Engineer: The target is a DUF4288 domain-containing protein from Kangiellaceae, possibly just one domain of it: MKVFVIETHLLGGEQDHGVFECQENAQKYIEQNDSLHGSPEVLQLTVIGHIEQIGVVYAASSYDAEQDLLFFESVYGNRDDAQQAAGANGLVLRRKIIKKSDF

The starting design is an antibody Fv, numbered sequentially along each chain: VH: QVQLQESGPGLVKPSETLSLTCTVSGYSISGRYIWGWIRQPPGKGLEWIGSIDHSGKTYYNPSLKTRVTISVDTSKNQFSLKLSSVTAADTAVYYCARGLLINLDPFTPKHPLFYIWGQGTMVTVSS VL: QSALTQPPSASGSPGQSVTISCTGTSSNIGRYDFVSWYQQHPGKAPKLMIYEVDSRMSGVPDRFSGSKSGNTASLTVSGLQAEDEADYYCSSGAGGSTLVFGGGTKLTVL

Modelled complex:
Amino acid sequence: MKVFVIETHLLGGEQDHGVFECQENAQKYIEQNDSLHGSPEVLQLTVIGHIEQIGVVYAASSYDAEQDLLFFESVYGNRDDAQQAAGANGLVLRRKIIKKSDF
Amino acid sequence: QVQLQESGPGLVKPSETLSLTCTVSGYSISGRYIWGWIRQPPGKGLEWIGSIDHSGKTYYNPSLKTRVTISVDTSKNQFSLKLSSVTAADTAVYYCARGLLINLDPFTPKHPLFYIWGQGTMVTVSS
Amino acid sequence: QSALTQPPSASGSPGQSVTISCTGTSSNIGRYDFVSWYQQHPGKAPKLMIYEVDSRMSGVPDRFSGSKSGNTASLTVSGLQAEDEADYYCSSGAGGSTLVFGGGTKLTVL
């Protein structure tokens, strides 16, 4: 399953800025949201692993202790795969996929 | 790892201003983190006081907002709490914390998730 | 001040399950999927255990689980162990990037 994620390429504490079913709505969100900083970009990602709940993905970020930064890794279909990617000091956030009809 | 340490006077007189500082060590105050103050009266529950985000925007508990100021000093790697006009009801352990503003999707409000806490400092308000 | 209502105490024997409730309103728990649970041992800072209703922090055993229905959130501790004896606090988002907390529940392991 493919989803579209907005990434701003900012350092420190940055997370994904939403998970979208279609590229057009992700791009419209960038255009409509002036509060996005950096260089916002729509990434097409394949959801990794088995899907635990339809319409939900898990965004994993790993922690780099030397920089004190979270780095977005990818989106996963289940919590266990996301937690493995995030590691012991990373962060896993549950994300609702923004459907085409929801925009 | 990032460590947070509260400091300030342990005793404050009624009607005066309680002033606390949270020193962040290990890494600089930077990035998209949110910084908060939470207090706990002796033998009672937790109360969120307020937060400050990376852009300098403050968010205050409505019950305290007229008396609270939270600020950041990046050059000292510190953030601070001032609570004016204190009474005995303000006697508590005060915690500073670091977190992230998160939401489930871009159309829902963000809320602070505090997952790194200081050890707490006791402040007594007494004559 | 405490916008969320918790029972003041709960207890169970080792190996049993205990559920701690946290009741709010349609302006906090009922509106936002932003419920957190904190564990606090005496003299220590609170430790975040559960966030986003049912997500466990890294290193938290899977015998800790969260849920919500309507305006009420629940923390269930199964396979109760002596180290689970602590105070437990819920919190919820309340809009405008604000938080509210519960009054706390003292969990005793018999």

Where do they meet?

Analyst: Heavy-chain CDR-H3 follows the target's strand through Leu93 to Lys96 and reaches Tyr29 and Ile98. CDR-H1 lies by target Glu14 and Asp68, while light-chain CDR-L2 faces target Arg79 and Arg94. Every structure and binding outcome here is predicted, not measured.

Engineer: The first step is light-chain Asp54Asn, in CDR-L2. The aspartate forms salt bridges with target Arg79 and Arg94. Is the variant worth pursuing for binding?

Analyst: No, it is predicted to bind worse, so the start remains the incumbent, our best so far. No reliable pose emerges. Asparagine keeps the shape but drops the charge, which the arginines probably need.

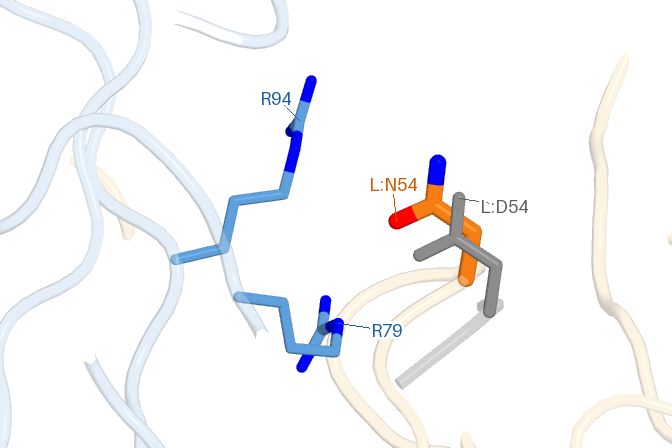
Light-chain Asp54Asn beside target Arg79 and Arg94, with the old side chain gray, the new one orange and target residues blue. Here and below, any dashes link polar atoms that lie close in one sampled model; the text follows the consensus of the predictions, so the two can differ.

Engineer: Light-chain Gly95Asp changes a CDR-L3 residue with no steady target contact. Does it improve complementarity?

Analyst: Yes, predicted binding improves, and it becomes the incumbent. The aspartate makes no steady contact either. Heavy-chain Arg32 gains a hydrogen bond to the target's Leu11 backbone, but the link to this replacement is unclear.

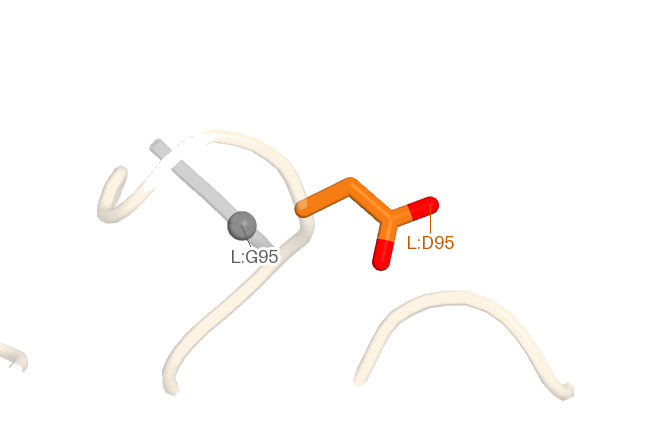
Light-chain Gly95Asp, with no target residue near enough to draw.

Engineer: Heavy-chain Pro106, in CDR-H3, rests against target Gly18, Phe20, Tyr29 and Ile98. Is Pro106Thr a stronger or weaker binder than the incumbent?

Analyst: Far weaker in the prediction, with no dependable placement. Proline likely both stiffens the loop and fits this largely nonpolar patch, whereas threonine is more flexible and polar.

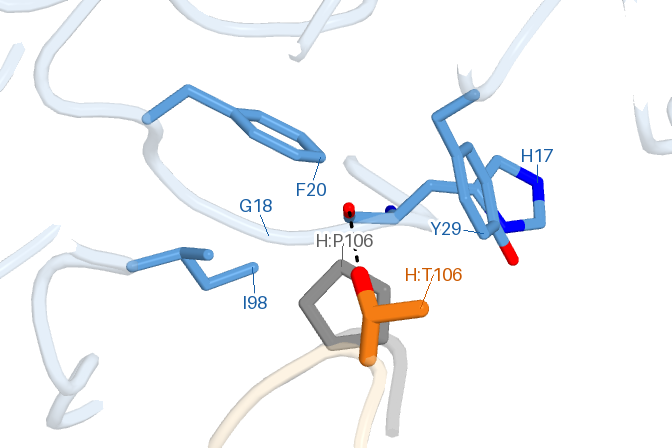
Heavy-chain Pro106Thr with target His17, Gly18, Phe20, Tyr29 and Ile98.

Engineer: Take heavy-chain Tyr33Asp, Ser55Asp and Pro106Met together. Tyr33, in CDR-H1, touches target Gly12 and hydrogen-bonds to the Asp68 backbone. Ser55, in CDR-H2, has no steady contact, and Pro106 sits as before. Stronger or weaker candidate?

Analyst: Much weaker, it seems, and the modelled pose is uncertain. Losing either ring could be responsible, but the replacements cannot be separated.

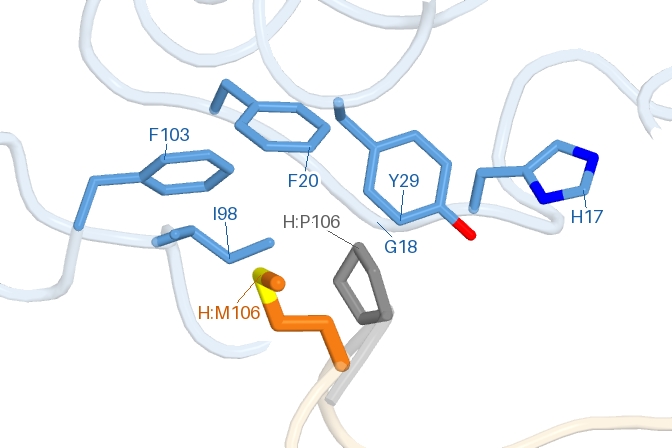
Heavy-chain Pro106Met with target His17, Gly18, Phe20, Tyr29, Ile98 and Phe103.

Engineer: In CDR-H3, heavy-chain Leu104 lies against target Arg94 and shares a backbone hydrogen bond with Lys96. Is Leu104Glu worth pursuing?

Analyst: Yes, it is expected to bind better, and it carries forward. Glutamate keeps the backbone bond, packs against target Lys96 and forms a salt bridge with it. An acid plausibly suits this basic stretch better than leucine. Heavy-chain Lys110 also meets target Asp16, while heavy-chain Arg32 leaves target Leu11.

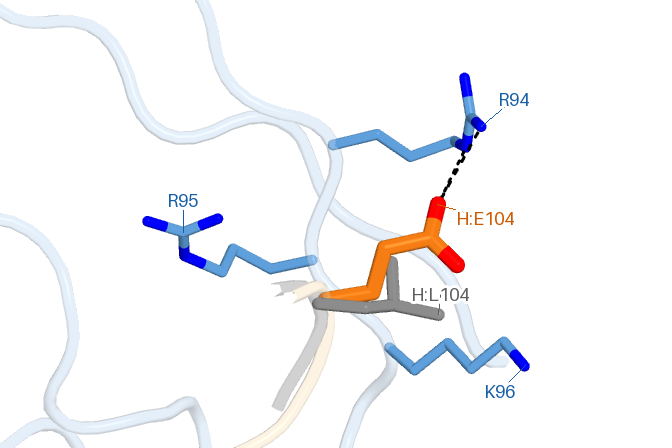
Heavy-chain Leu104Glu with target Arg94, Arg95 and Lys96.

Engineer: Light-chain Ser55, in CDR-L2, hydrogen-bonds to target Arg79. Does Ser55Glu improve the fit?

Analyst: No, predicted binding worsens sharply, leaving no trustworthy pose. Despite the nearby arginine, another acid may be too much negative charge beside light-chain Glu52 and Asp54.

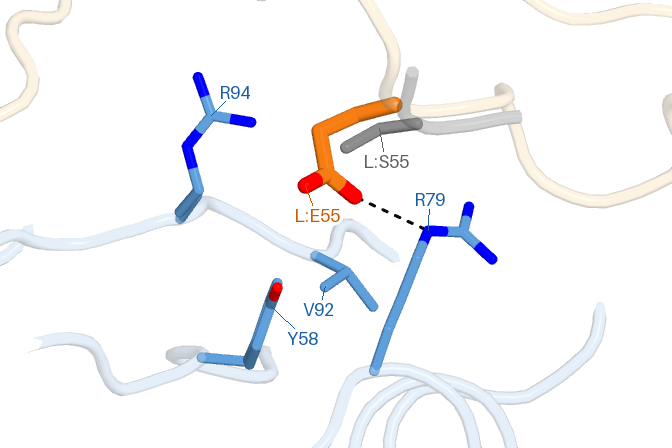
Light-chain Ser55Glu with target Tyr58, Arg79, Val92 and Arg94.

Engineer: Light-chain Tyr51, a framework residue, touches target Leu91 and hydrogen-bonds to the Val92 backbone. Is Tyr51Arg stronger or weaker than the incumbent?

Analyst: Far weaker, as modelled, and the complex cannot be placed with confidence. A flexible, charged side chain probably cannot replace a ring that covers nonpolar residues while holding a hydroxyl against the strand.

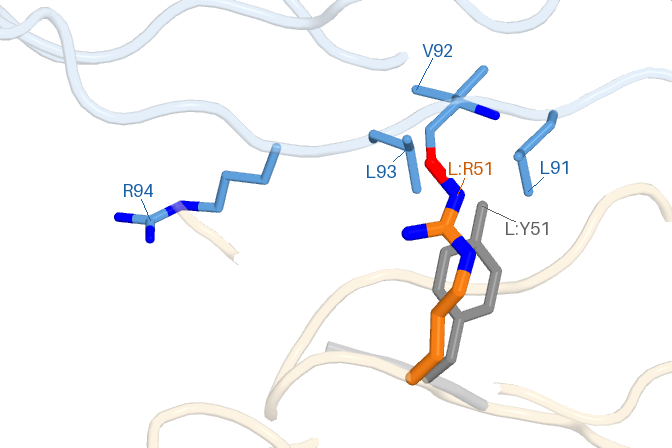
Light-chain Tyr51Arg with target Leu91, Val92, Leu93 and Arg94.

Engineer: Now heavy-chain Trp35Arg, Asn103Ser and Asp105Asn. Trp35, in CDR-H1, has no steady target contact. In CDR-H3, the Asn103 backbone bonds to target Arg95, and Asp105 leans on target Ile98. Would this be a stronger or weaker candidate?

Analyst: Stronger, the prediction suggests, and all three join the incumbent. Each position keeps its contacts, or lack of them, while light-chain Tyr51 slips off target Leu91. That doesn't explain the gain, and no single replacement can be credited.

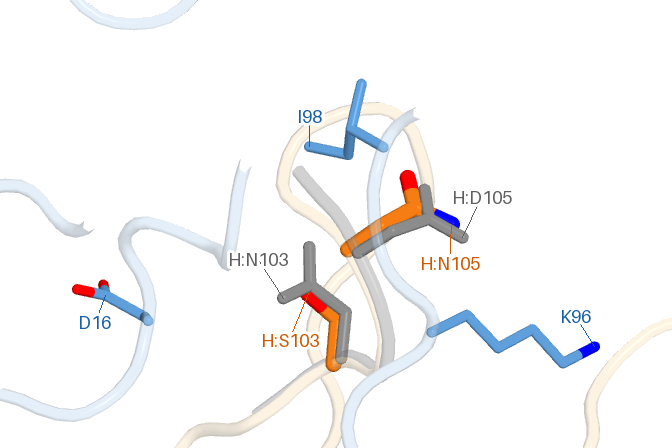
Heavy-chain Asn103Ser and Asp105Asn with target Asp16, Lys96 and Ile98.

Engineer: Light-chain Ser55Gly removes the side chain that hydrogen-bonds to target Arg79. Worth pursuing?

Analyst: Yes, it is predicted to bind better and is kept. Glycine only grazes Arg79, but light-chain Glu52 gains a salt bridge to that arginine, perhaps a better partner than serine. This comes despite heavy-chain Tyr27 losing contact with target Ala65 and Asp68.

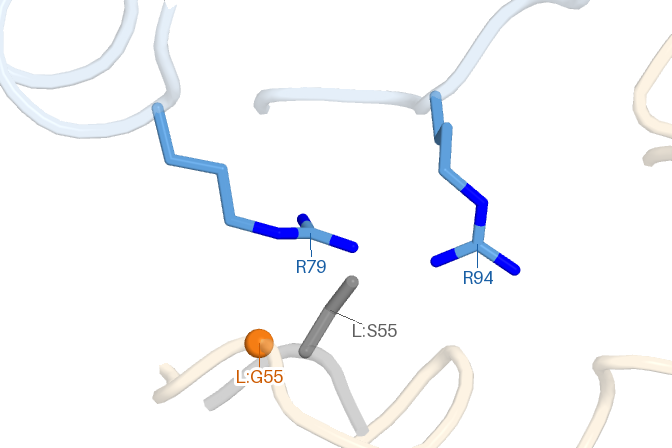
Light-chain Ser55Gly with target Arg79 and Arg94.

Engineer: Heavy-chain Asn105 rests on target Ile98. Does Asn105Lys improve complementarity?

Analyst: No, computed binding worsens greatly. Lysine finds no steady partner, and heavy-chain Ile102, Ser103 and Glu104 lose contacts with target Leu93, Arg95 and Arg94, respectively. Positive charge near target Lys96 may push the loop off the strand.

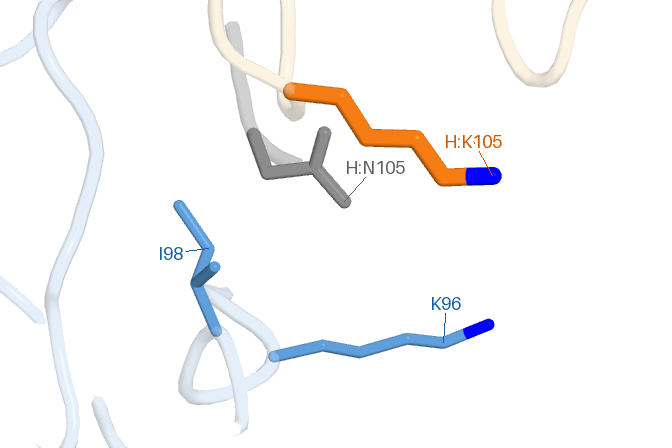
Heavy-chain Asn105Lys with target Lys96 and Ile98.

Engineer: Heavy-chain Tyr33 now packs against target Asp68 and bonds to its backbone. Is Tyr33His stronger or weaker than the incumbent?

Analyst: Weaker, by prediction. Histidine scarcely reaches Asp68 and loses the hydrogen bond, probably because it is too short to stand in for the tyrosine hydroxyl.

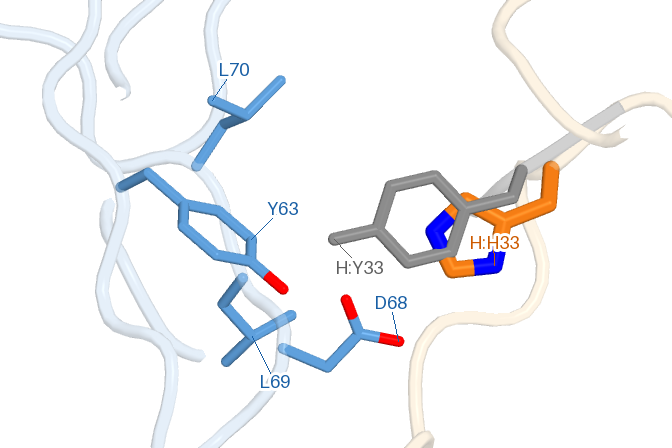
Heavy-chain Tyr33His with target Tyr63, Asp68, Leu69 and Leu70.

Engineer: Consider heavy-chain Tyr33Asn, Glu104Met and Pro106Thr. Tyr33 holds target Asp68, Glu104 now pairs with target Arg94 and Lys96, and Pro106 touches target His17, Gly18, Tyr29 and Ile98. Stronger or weaker candidate?

Analyst: Much weaker, it seems, with no credible predicted pose. Pro106Thr was damaging alone and may suffice, though the hydroxyl and the acid are gone too.

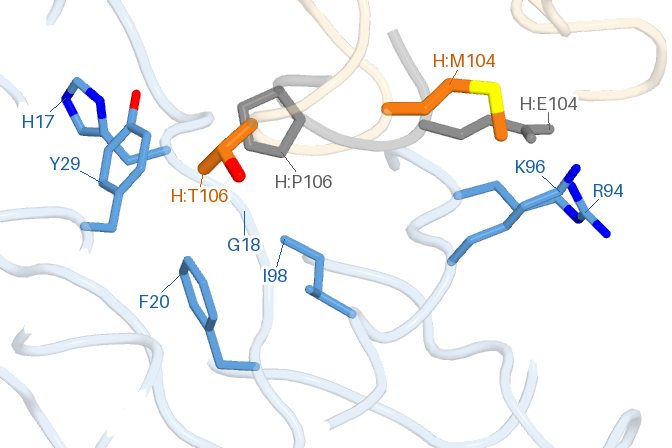
Heavy-chain Pro106Thr and Glu104Met with target His17, Gly18, Phe20, Tyr29, Arg94, Lys96 and Ile98.

Engineer: Heavy-chain Gly31, in CDR-H1, just brushes target Leu69. Is Gly31Met worth pursuing?

Analyst: Not for binding, which is predicted to stay about the same, so glycine remains. Methionine reaches target Gly12 while heavy-chain Arg32 stops packing against target Glu14, possibly an even trade.

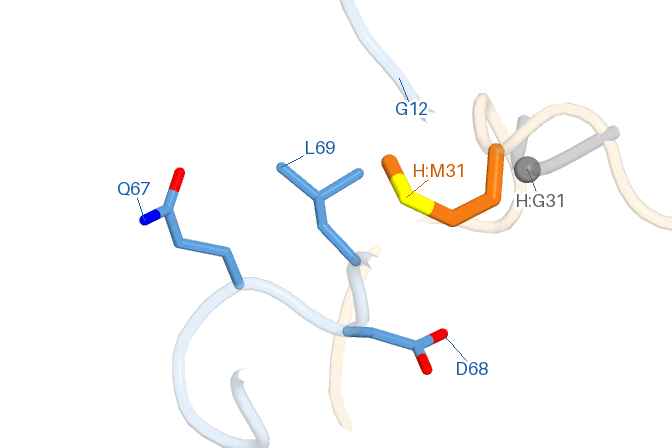
Heavy-chain Gly31Met with target Gly12, Gln67, Asp68 and Leu69.

Engineer: Heavy-chain Leu101, in CDR-H3, makes only glancing contact with target Asp16. Does Leu101Gln improve the fit?

Analyst: No, modelled binding is essentially unchanged, and leucine stays. Glutamine has no steady contact, so this side chain likely contributes little. Heavy-chain Tyr27 regains target Ala65 and Asp68 without evident benefit.

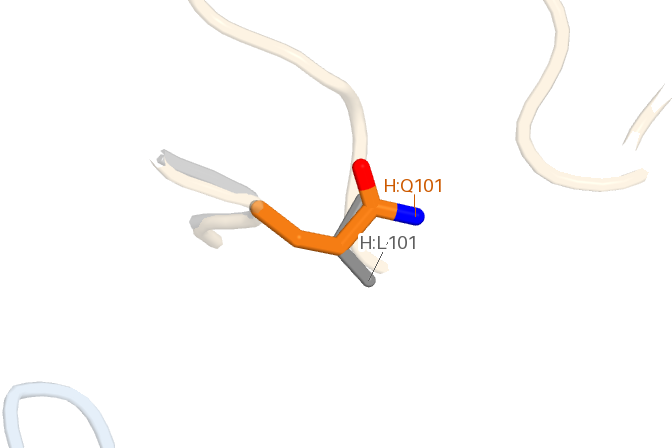
Heavy-chain Leu101Gln, with no target residue within drawing range.

Engineer: Heavy-chain Ser103 bonds to target Arg95 through its own backbone. Is Ser103Ala stronger or weaker than the incumbent?

Analyst: Neither; it is predicted to be about on par, and serine is retained. Alanine makes the same backbone bond, so the hydroxyl appears dispensable.

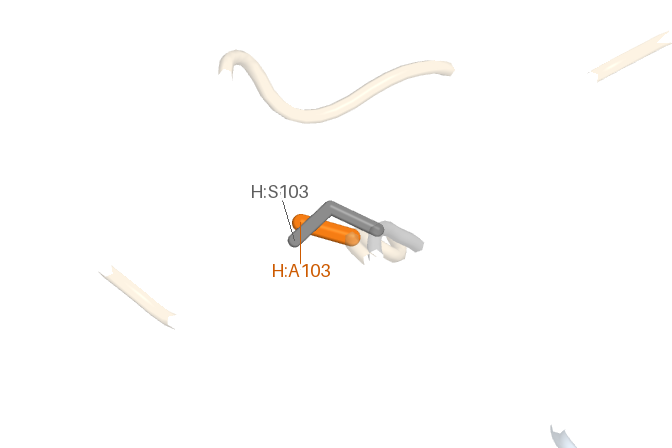
Heavy-chain Ser103Ala, with no target residue close enough to show.

Engineer: Combine heavy-chain Gly31Tyr and Phe107Tyr with light-chain Tyr51Glu. Gly31 skims target Leu69; Phe107, in CDR-H3, packs against target Tyr29, Ile98 and Phe103; and Tyr51 touches target Val92 and bonds to its backbone. Stronger or weaker candidate?

Analyst: Far weaker, it seems, and the predicted pose shifts. Heavy-chain Tyr31 meets target Leu70, heavy-chain Tyr107 lacks the Ile98 contact, and heavy-chain Tyr33 releases target Asp68. Light-chain Glu51 trades target Val92 for packing against Arg94 and a salt bridge with Arg79. The new contacts apparently cannot repay the lost ones, though no single cause is isolated.

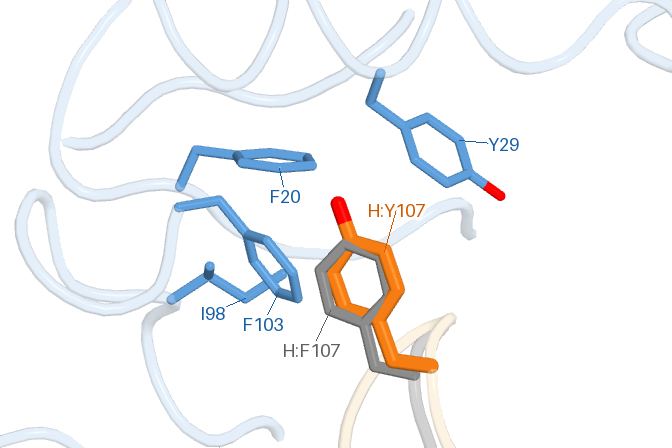
Heavy-chain Phe107Tyr with target Phe20, Tyr29, Ile98 and Phe103.

Engineer: What about light-chain Tyr51Asp alone, replacing that tyrosine at target Val92? Worth pursuing?

Analyst: No, it is expected to bind much worse. Aspartate hardly touches target Leu93, and heavy-chain Glu104 loses its salt bridge to target Arg94 and its backbone bond to Lys96. With either charge faring badly here, the tyrosine probably helps align the binder on the strand.

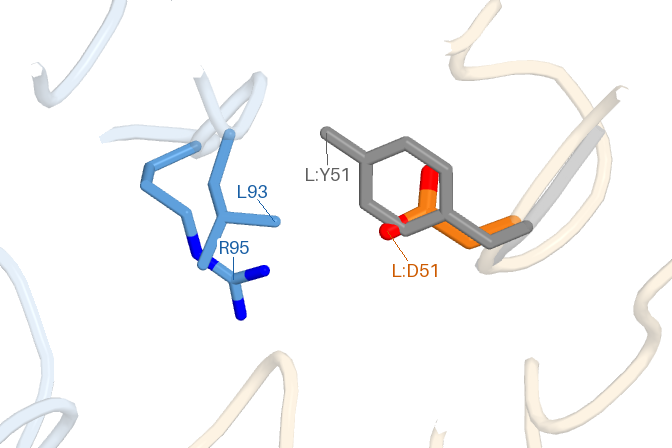
Light-chain Tyr51Asp with target Leu93 and Arg95, the old binder laid onto the new pose.

Engineer: Light-chain Gly55 has only a faint contact with target Arg79. Does Gly55Leu improve complementarity?

Analyst: No, predicted binding is about level, so glycine stays. Leucine nestles against target Tyr58, Arg79, Leu93 and Arg94, but salt bridges from light-chain Glu52 to Arg79 and heavy-chain Glu104 to Arg94 disappear, perhaps cancelling the gain. Since bulk fits, glutamate's earlier trouble was more likely its charge.

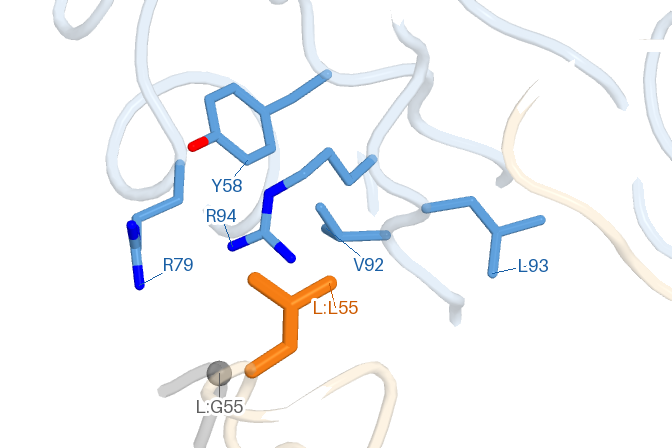
Light-chain Gly55Leu with target Tyr58, Arg79, Val92, Leu93 and Arg94.

Engineer: Which design comes out best overall?

Analyst: The incumbent, with heavy-chain Trp35Arg, Asn103Ser, Leu104Glu and Asp105Asn, plus light-chain Ser55Gly and Gly95Asp. Its interface is confidently modelled, and it is predicted to bind far better than the start: VH: QVQLQESGPGLVKPSETLSLTCTVSGYSISGRYIRGWIRQPPGKGLEWIGSIDHSGKTYYNPSLKTRVTISVDTSKNQFSLKLSSVTAADTAVYYCARGLLISENPFTPKHPLFYIWGQGTMVTVSS VL: QSALTQPPSASGSPGQSVTISCTGTSSNIGRYDFVSWYQQHPGKAPKLMIYEVDGRMSGVPDRFSGSKSGNTASLTVSGLQAEDEADYYCSSGADGSTLVFGGGTKLTVL

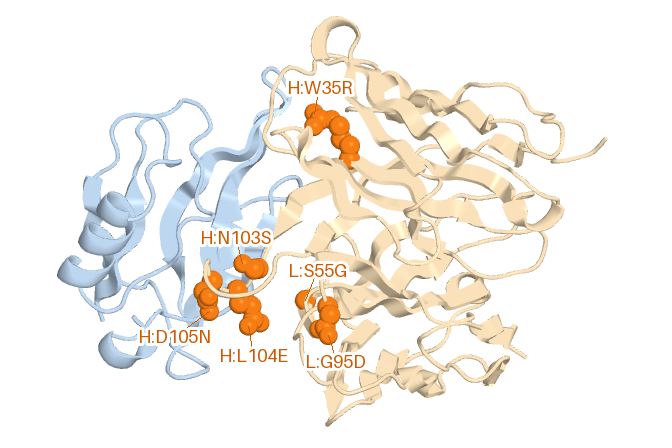
The final complex, with the target pale blue, the binder pale orange and side chains that differ from the start as orange spheres.

Engineer: So what does this target want from a binder?

Analyst: The predictions favor well-placed acids facing its basic residues: light-chain Glu52 and Asp54 at target Arg79 and Arg94, and heavy-chain Glu104 at target Arg94 and Lys96. They favor tyrosines that reach the target's backbone, light-chain Tyr51 at Val92 and heavy-chain Tyr33 at Asp68. Heavy-chain Pro106 should stay against target Tyr29 and Ile98, alongside heavy-chain Phe107, whose own contribution is not isolated.

Heavy-chain positions 31, 101 and 103 tolerate the single replacements tried, and light-chain 55 takes uncharged glycine or leucine. The predictions argue against neutralizing light-chain Asp54, shortening heavy-chain Tyr33 or replacing heavy-chain Pro106, and against charge at light-chain 51, glutamate at light-chain 55 and lysine at heavy-chain 105.